Engineer: The target is a peptidase S24-like protein from Bacillota, possibly a single domain of it, and the design is a 64-residue minibinder.

Target sequence: MGKVQLEELERNGFYMSVPKGVSMKPMIFNKQGIVEIRKLEQRARRYDVVLYVRGEQGVLHRVLHVKDDHYVILGDNCWRLEYVPFDDVKGIATRFYRKGKWYDVDNTGYKIYYHIWADFAFIKIPVFYVRDRSKAVLRRIFKRKRKEAAA

Starting binder: NYKDIIEEMAKALHKAYGDDDDDDDDDDEEYYKKAQKLAKKFLKKYPGLDPKKIMAFLMDPIVV

Predicted complex (target, then binder):
């Protein structure tokens, strides 16, 4: 997470930025749209999308569970769970601009979407694990064949 | 208004960059080159905008 992001959250209580990456597809697409993030003022809840610190990087993913001293977090397009201490979560998504339309996090269609995604995570995790493992294997094969052809 | 200008900037960035597949591993340098070019364009088009806010919006994307 950049120092500017933290300063804007602390000073203004909110921050808007372009998303970069694919981990929150199909809610948010790479380098498309806008996400509005506000300073986290109280314990985040299941289904909330939160901005948290991962090393020196800020990451925006969904809370799957709230435990006694940490969140269990899972990206919408991911299978890998993360266990994030409460103090590492700095912000919460409140609105997003997606395909020409603004959505509040209270939008009914969005609520249906994230209930399905989070409530059926036990199915999503193994399916996305196999998907991503298969992609990784195919990428390694194609990189070898491209190097052999170029040589 | 600022919200409408931010929407215009996001659309311009998407048009200039396009949809990438997951296997197109563009480096961050290409993103920042395009973002910097767009920031200069929008500051010239809308001279009342705060340069710090425009640079933060375009040059410090949220990782997802």
């Amino acid at each position: 997470m950049g120092k500017v992001q933290l300063e804007e959250l602390e000073r203004n209580g909110f921050y808007m930025s372009v998303p970069k990456g694919v981990s929150m597809k199909p809610m948010i697409f790479n380098k498309q749209g806008i996400v509005e993030i506000r300073k986290l003022e109280q314990r985040a809840r299941r289904y909330d999308v939160v901005l948290y610190v991962r090393g020196e990087q800020g990451v925006l993913h969904r809370v799957l569970h709230v435990k006694d001293d940490h969140y269990v977090i899972l990206g919408d397009n991911c299978w890998r769970l993360e266990y994030v201490p409460f103090d590492d979560v700095k912000g919460i998504a409140t609105r997003f601009y997606r395909k020409g339309k603004w959505y509040d996090v209270d939008n009914t269609g969005y609520k249906i979407y994230y209930h399905i995604w989070a409530d059926f995570a036990f199915i999503k995790i193994p399916v996305f694990y196999v998907r991503d493992r298969s992609k990784a294997v195919l990428r390694r094969i194609f990189k070898r064949k491209r190097k052999e052809a170029a040589a | 208004n600022y919200k409408d200008i931010i929407e215009e900037m996001a659309k311009a960035l998407h048009k200039a960059y396009g949809d990438d597949d997951d296997d197109d591993d563009d480096d961050d340098e290409e993103y920042y080159k395009k973002a910097q070019k767009l920031a200069k364009k929008f500051l010239k088009k809308y001279p009342g905008l705060d340069p710090k806010k425009i640079m933060a919006f375009l040059m410090d994307p949220i990782v997802v």

What does the site look like?

Analyst: It spans the target's strands around M16, I34, L60, Y97 and W102, a helix bearing V4, Q5 and E8, and loops that include K20 and K31. The binder meets it with three helices, an acidic loop and a C-terminal tail. All structures and binding effects here are computed, and none is measured. Each variant is compared with the reference, the best design up to that point.

Engineer: What does F to I at position 57, in the binder's third helix, do?

Analyst: The modelled interface improves greatly, and this variant becomes the reference. F57 lies against the target's M16, S17, V18 and I34. Isoleucine keeps M16 and I34 and adds a hydrogen bond between its backbone and that of V18. A smaller hydrophobic side chain may let the two main chains approach more closely.

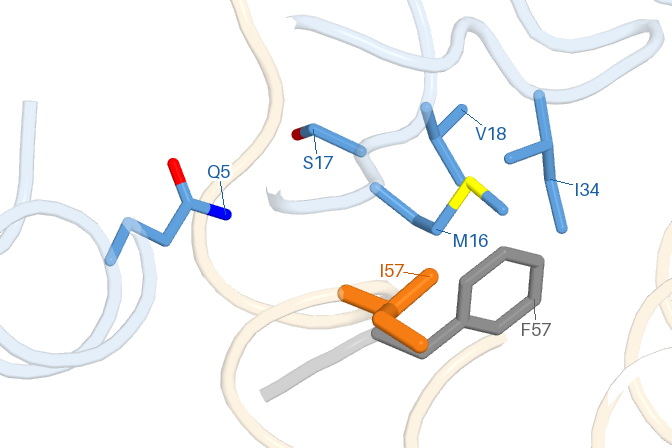
F to I at position 57 near target M16, V18 and I34, with the old side chain gray, the new one orange and target residues blue. Each close-up shows one of several predicted models, with close polar atoms joined by dashes; the discussion ignores those that don't recur across predictions.

Engineer: And L to I at position 13, in the first helix?

Analyst: The modelled interaction gets weaker, so leucine stays. L13 touches the target's G33 and I34, whereas isoleucine touches V18, Q32 and I34. Elsewhere, binder I6 loses target I34, and the tail loses some packing. Branching close to the backbone may shift how the helix sits.

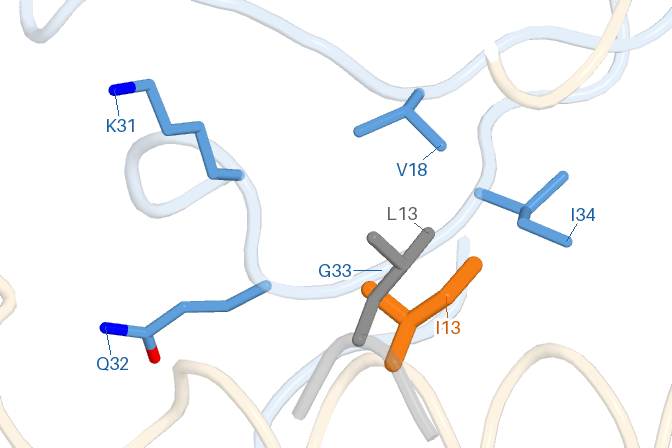
L to I at position 13, with target V18, Q32, G33 and I34.

Engineer: What about Y to Q at position 17, ending that helix, with I to V at position 62 in the tail?

Analyst: Together they strengthen the modelled interaction, and both are carried forward. Glutamine rests against target K31 as tyrosine does. Valine keeps the backbone hydrogen bonds to target S17, V18 and K20, but trades packing with I37, L51 and L60 for P19. Binder D28 also gains a salt bridge to target K31. Neither mutation can be credited separately.

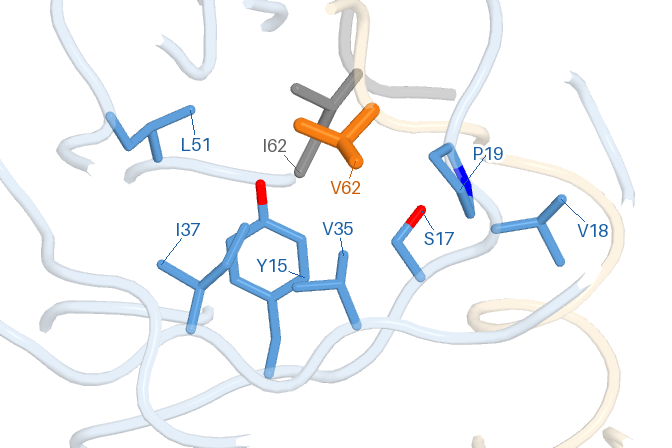
I to V at position 62, with target S17, P19, I37 and L51.

Engineer: How does Q to F at position 17 fare?

Analyst: It improves the modelled interface and joins the reference. Phenylalanine still lies against target K31, and its backbone now hydrogen-bonds to Q32. Binder M9 and L13 regain contact with target I34, although the salt bridge from D28 to K31 goes. The ring plausibly suits the hydrocarbon stretch of the lysine side chain better than an amide does.

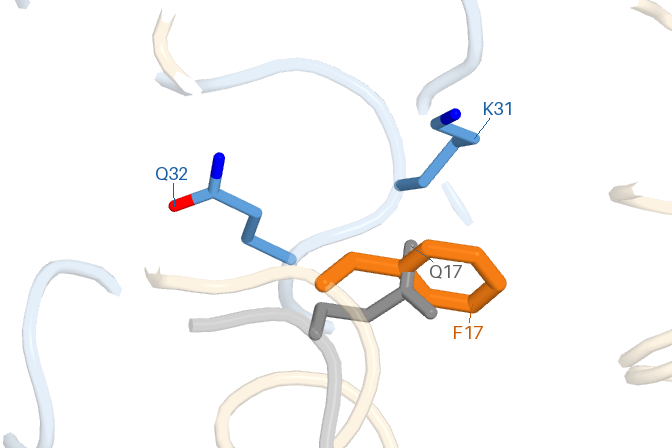
Q to F at position 17, with target K31 and Q32.

Engineer: What happens with H to R at position 14, in the first helix?

Analyst: The modelled interface is essentially unchanged, and histidine remains. Both side chains lie against the target's Y97 and K99. Arginine picks up no salt bridge, so its charge seems to add little.

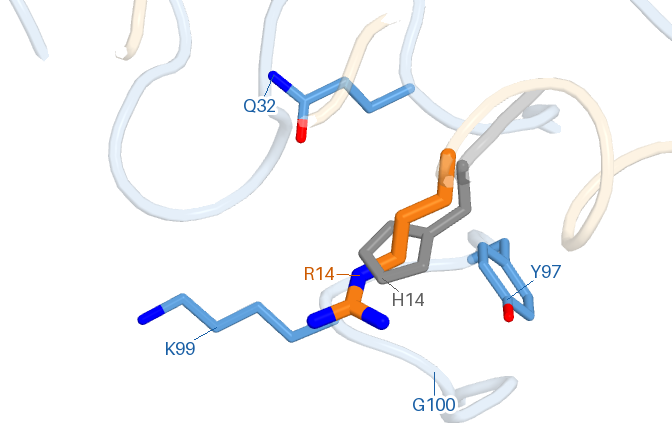
H to R at position 14, with target Y97 and K99.

Engineer: And D to N at position 20, in the acidic loop?

Analyst: The modelled interaction holds about level, so the reference stands. The backbone of D20 hydrogen-bonds to target Q32, while asparagine has no lasting contact. That bond appears dispensable.

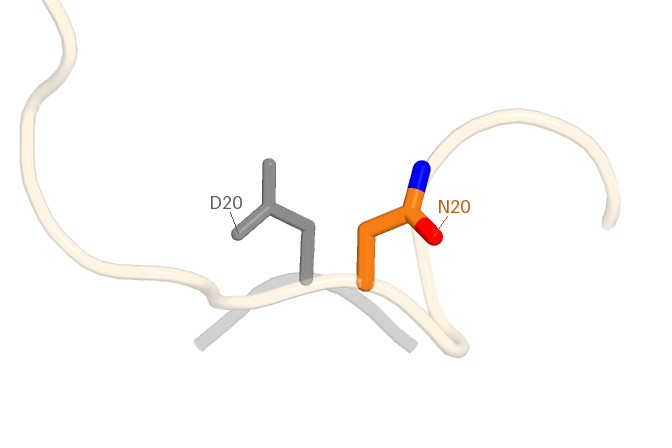
D to N at position 20, with no target residue near enough to be drawn.

Engineer: What about I to T at position 6, in the first helix, with D to R at position 28, in the second?

Analyst: The modelled interface deteriorates sharply, and neither is kept. I6 reaches the target's M16, I34 and W102, but the smaller, more polar threonine reaches only M16. D28 forms a salt bridge with target K20, whereas arginine puts a positive charge beside that lysine. Lost hydrophobic packing and charge repulsion are both plausible causes, and this pair cannot separate them.

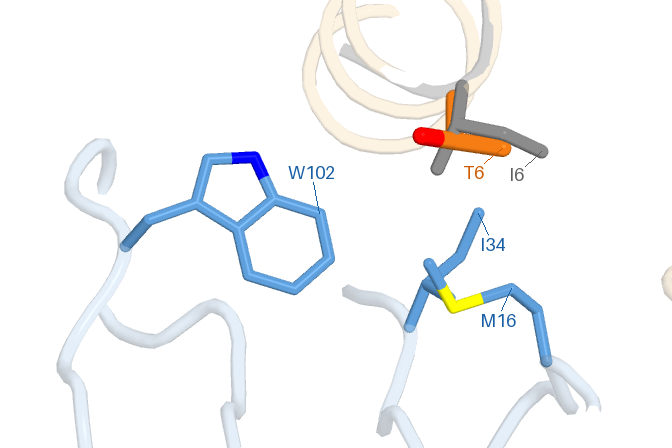
I to T at position 6, with target M16, I34 and W102.

Engineer: How about E to S at position 7, in the first helix, with A to V at position 56, in the third?

Analyst: There is no real change in the modelled interaction, and the pair is left out. Serine preserves the hydrogen bond to target W102. Valine keeps target V4 but exchanges Q5 for E8, while binder K53 loses its salt bridge to E8. The mutations may each be tolerated, or they may offset each other.

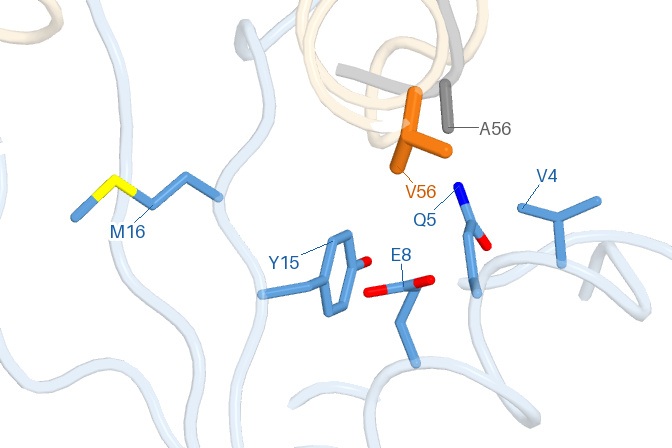
A to V at position 56, with target V4, Q5 and E8.

Engineer: What does D to N at position 26, in the acidic loop, do?

Analyst: It leaves the modelled interface much as it is and is not adopted. D26 hydrogen-bonds to target N30 and forms a salt bridge with K31, and asparagine holds neither. Such contacts may be worth little on a loop that is probably mobile and exposed to water.

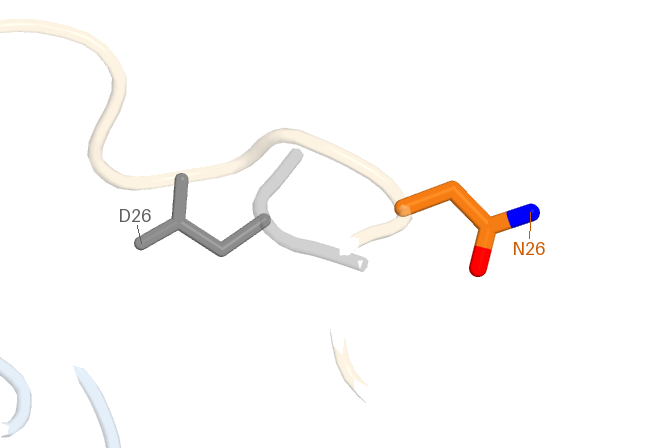
D to N at position 26, with the old binder overlaid on the new pose and no target residue close enough to show.

Engineer: And Y to H at position 2, near the N-terminus, with D to E at position 28?

Analyst: This combination weakens the modelled interaction and is dropped. Y2 only grazes target M16, and histidine makes no persistent contact. Glutamate keeps the salt bridge to target K20. Farther away, binder K53 loses target E8 and binder A56 loses target V4. The local contacts do not explain the decline or show which mutation causes it.

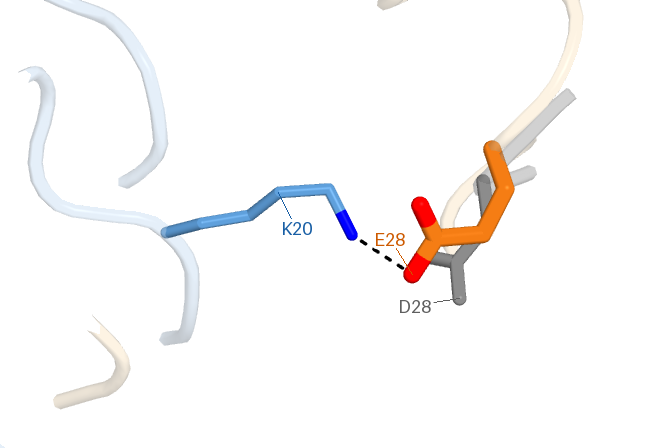
D to E at position 28, with target K20.

Engineer: What about D to E at position 23, in the acidic loop?

Analyst: The modelled interface stays about the same, as does the reference. D23 touches target V22 and forms a salt bridge with K25, while glutamate merely brushes V22. This salt bridge, too, seems to contribute little.

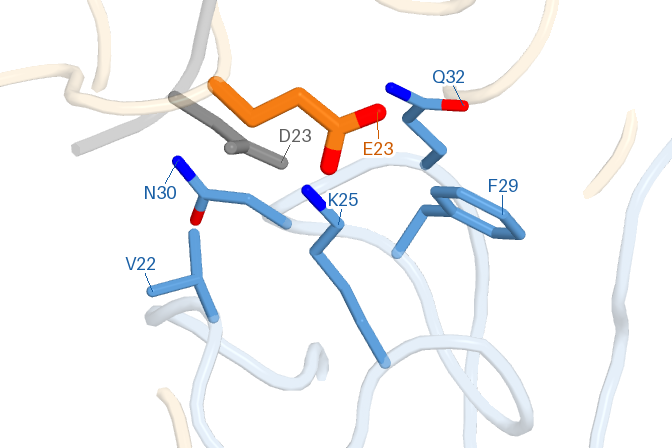
D to E at position 23, with target V22 and K25.

Engineer: And D to P at position 26?

Analyst: No clear shift appears in the modelled interaction, so aspartate stays. Proline gives up the contacts with target N30 and K31, and binder D28 picks up a salt bridge to K31. That might compensate, but asparagine is tolerated without it, which suggests that position 26 is simply permissive.

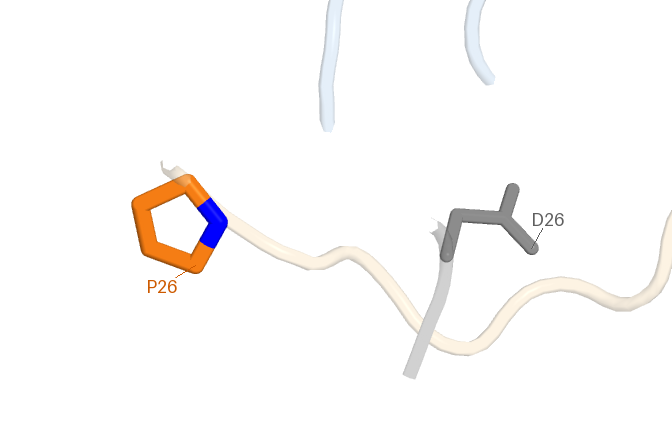
D to P at position 26, with the old binder superimposed on the new pose and no target residue within drawing range.

Engineer: How does I to S at position 57 fare?

Analyst: The modelled interaction gets much weaker, and isoleucine is retained. Serine keeps the backbone link to target V18, but replaces packing against M16 with a hydrogen bond to that residue's backbone. Binder M9, A10 and H14 also lose target I34, W102 and Y97, respectively. Alongside the phenylalanine result, this suggests that the spot needs a hydrophobic side chain of moderate size.

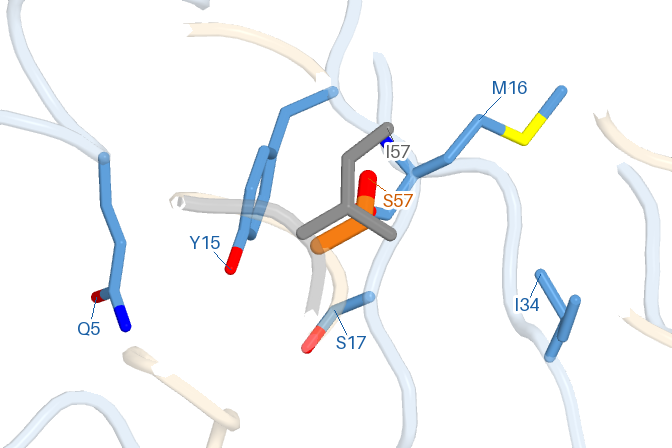
I to S at position 57, with target M16, S17 and I34.

Engineer: What happens with A to K at position 56?

Analyst: The modelled interface deteriorates, so alanine stays. A56 nestles against the target's V4 and Q5, with a backbone hydrogen bond to Q5. Lysine loses Q5, takes over the salt bridge to target E8 from binder K53, and sits near the positive R11 of the target. The valine variant also loses Q5 without a net cost, so lysine's length or charge is the likelier problem.

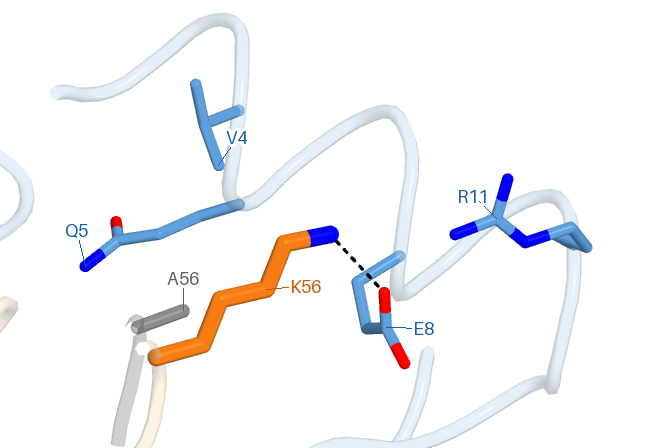
A to K at position 56, with target V4, Q5, E8 and R11.

Engineer: And D to S at position 60, in the tail?

Analyst: A weaker modelled interaction results, and the reference keeps aspartate. D60 hydrogen-bonds to the backbone of target G2. Serine loses that bond, although its own backbone retains target S17 and adds Q5. Several helix contacts also disappear, including binder I6 with target M16. The carboxylate may help anchor the binder near the target's N-terminus.

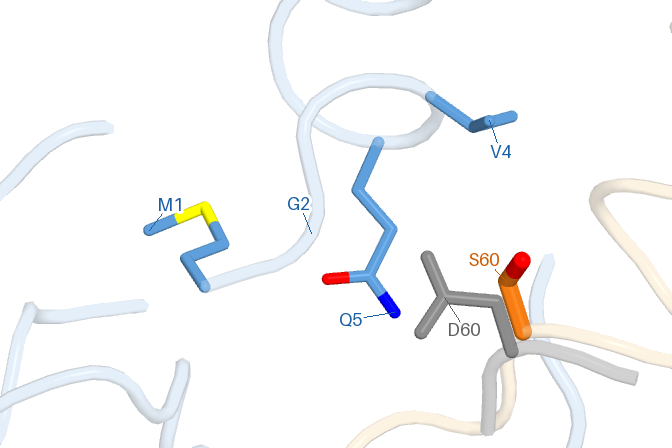
D to S at position 60, with target G2, V4 and Q5.

Engineer: What about E to D at position 7 with H to Y at position 14?

Analyst: With these the modelled interface improves, and the variant becomes the reference. Aspartate keeps the hydrogen bond to target W102. Tyrosine keeps target Y97 and K99 and extends to G100, while binder V64 gains packing against target K20. The larger ring may cover this surface better, but neither mutation appears alone, so the gain belongs to the pair.

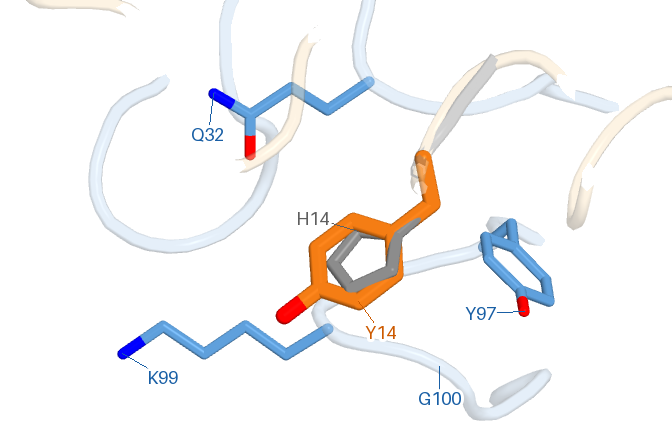
H to Y at position 14, with target Y97, K99 and G100.

Engineer: How does L to Y at position 58, in the third helix, do?

Analyst: The modelled interaction is about as strong as before, and leucine remains. Tyrosine turns a glancing contact with target V18 into fuller packing, and binder L13 reaches V18 too. However, binder M9 loses target I34, so the changes may cancel.

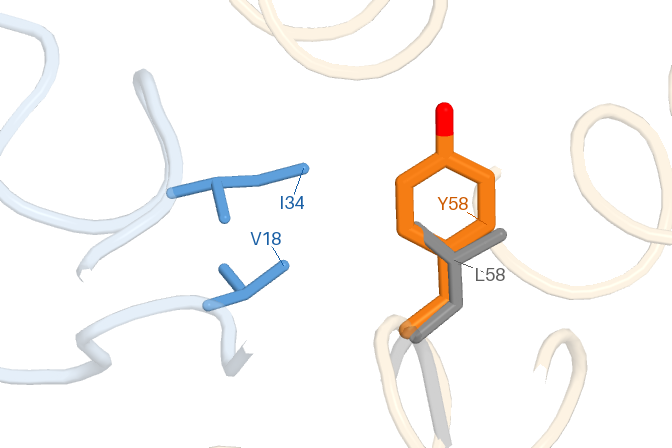
L to Y at position 58, with target V18 and I34.

Engineer: And V to R at position 63, in the tail?

Analyst: It makes little difference to the modelled interface and is not carried forward. Valine touches target Q57 and V59, and its backbone pairs with G58 and L60. Arginine keeps the L60 pairing and hydrogen-bonds to Q57, but loses V59 and G58 and approaches the like-charged R54. Gains and losses appear to balance.

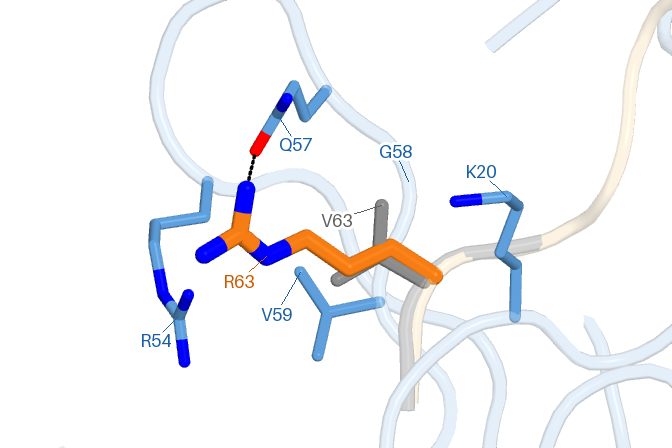
V to R at position 63, with target R54, Q57, G58 and V59.

Engineer: Which design comes out best overall?

Analyst: The one combining D7, Y14, F17, I57 and V62. Its modelled interaction is far stronger than that of the starting binder, and its interface is predicted with confidence.

Final binder: NYKDIIDEMAKALYKAFGDDDDDDDDDDEEYYKKAQKLAKKFLKKYPGLDPKKIMAILMDPVVV

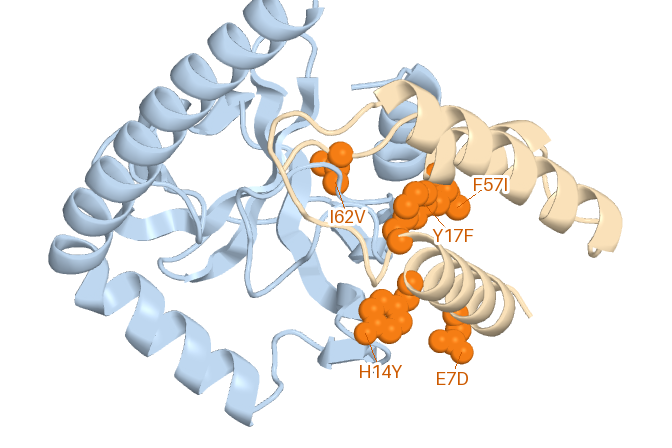
The whole final complex, with the target pale blue, the binder pale orange and side chains that differ from the start as orange spheres.

Engineer: So what does this target want from a binder?

Analyst: The predictions favor hydrophobic cover over the target's M16, I34 and W102. The clearest case is binder position 57, where isoleucine does far better than bulky phenylalanine or polar serine. The first helix supplies I6, M9, A10 and L13, with leucine preferred to isoleucine at 13. Phenylalanine at 17 suits target K31, and tyrosine at 14 lies against target Y97, with its benefit seen only alongside aspartate at 7.

In the tail, the predictions favor aspartate at 60 near target G2, and retain backbone pairing from binder residues 62 to 64 with target V18, K20, S23 and L60. Position 56 suits a small, uncharged side chain, so lysine is best avoided there. So is the combination of threonine at 6 and arginine at 28, which thins the hydrophobic cover and puts a positive charge beside target K20. Binder positions 20, 23 and 26 tolerate the individual mutations tried, so their polar contacts appear to add little to predicted binding.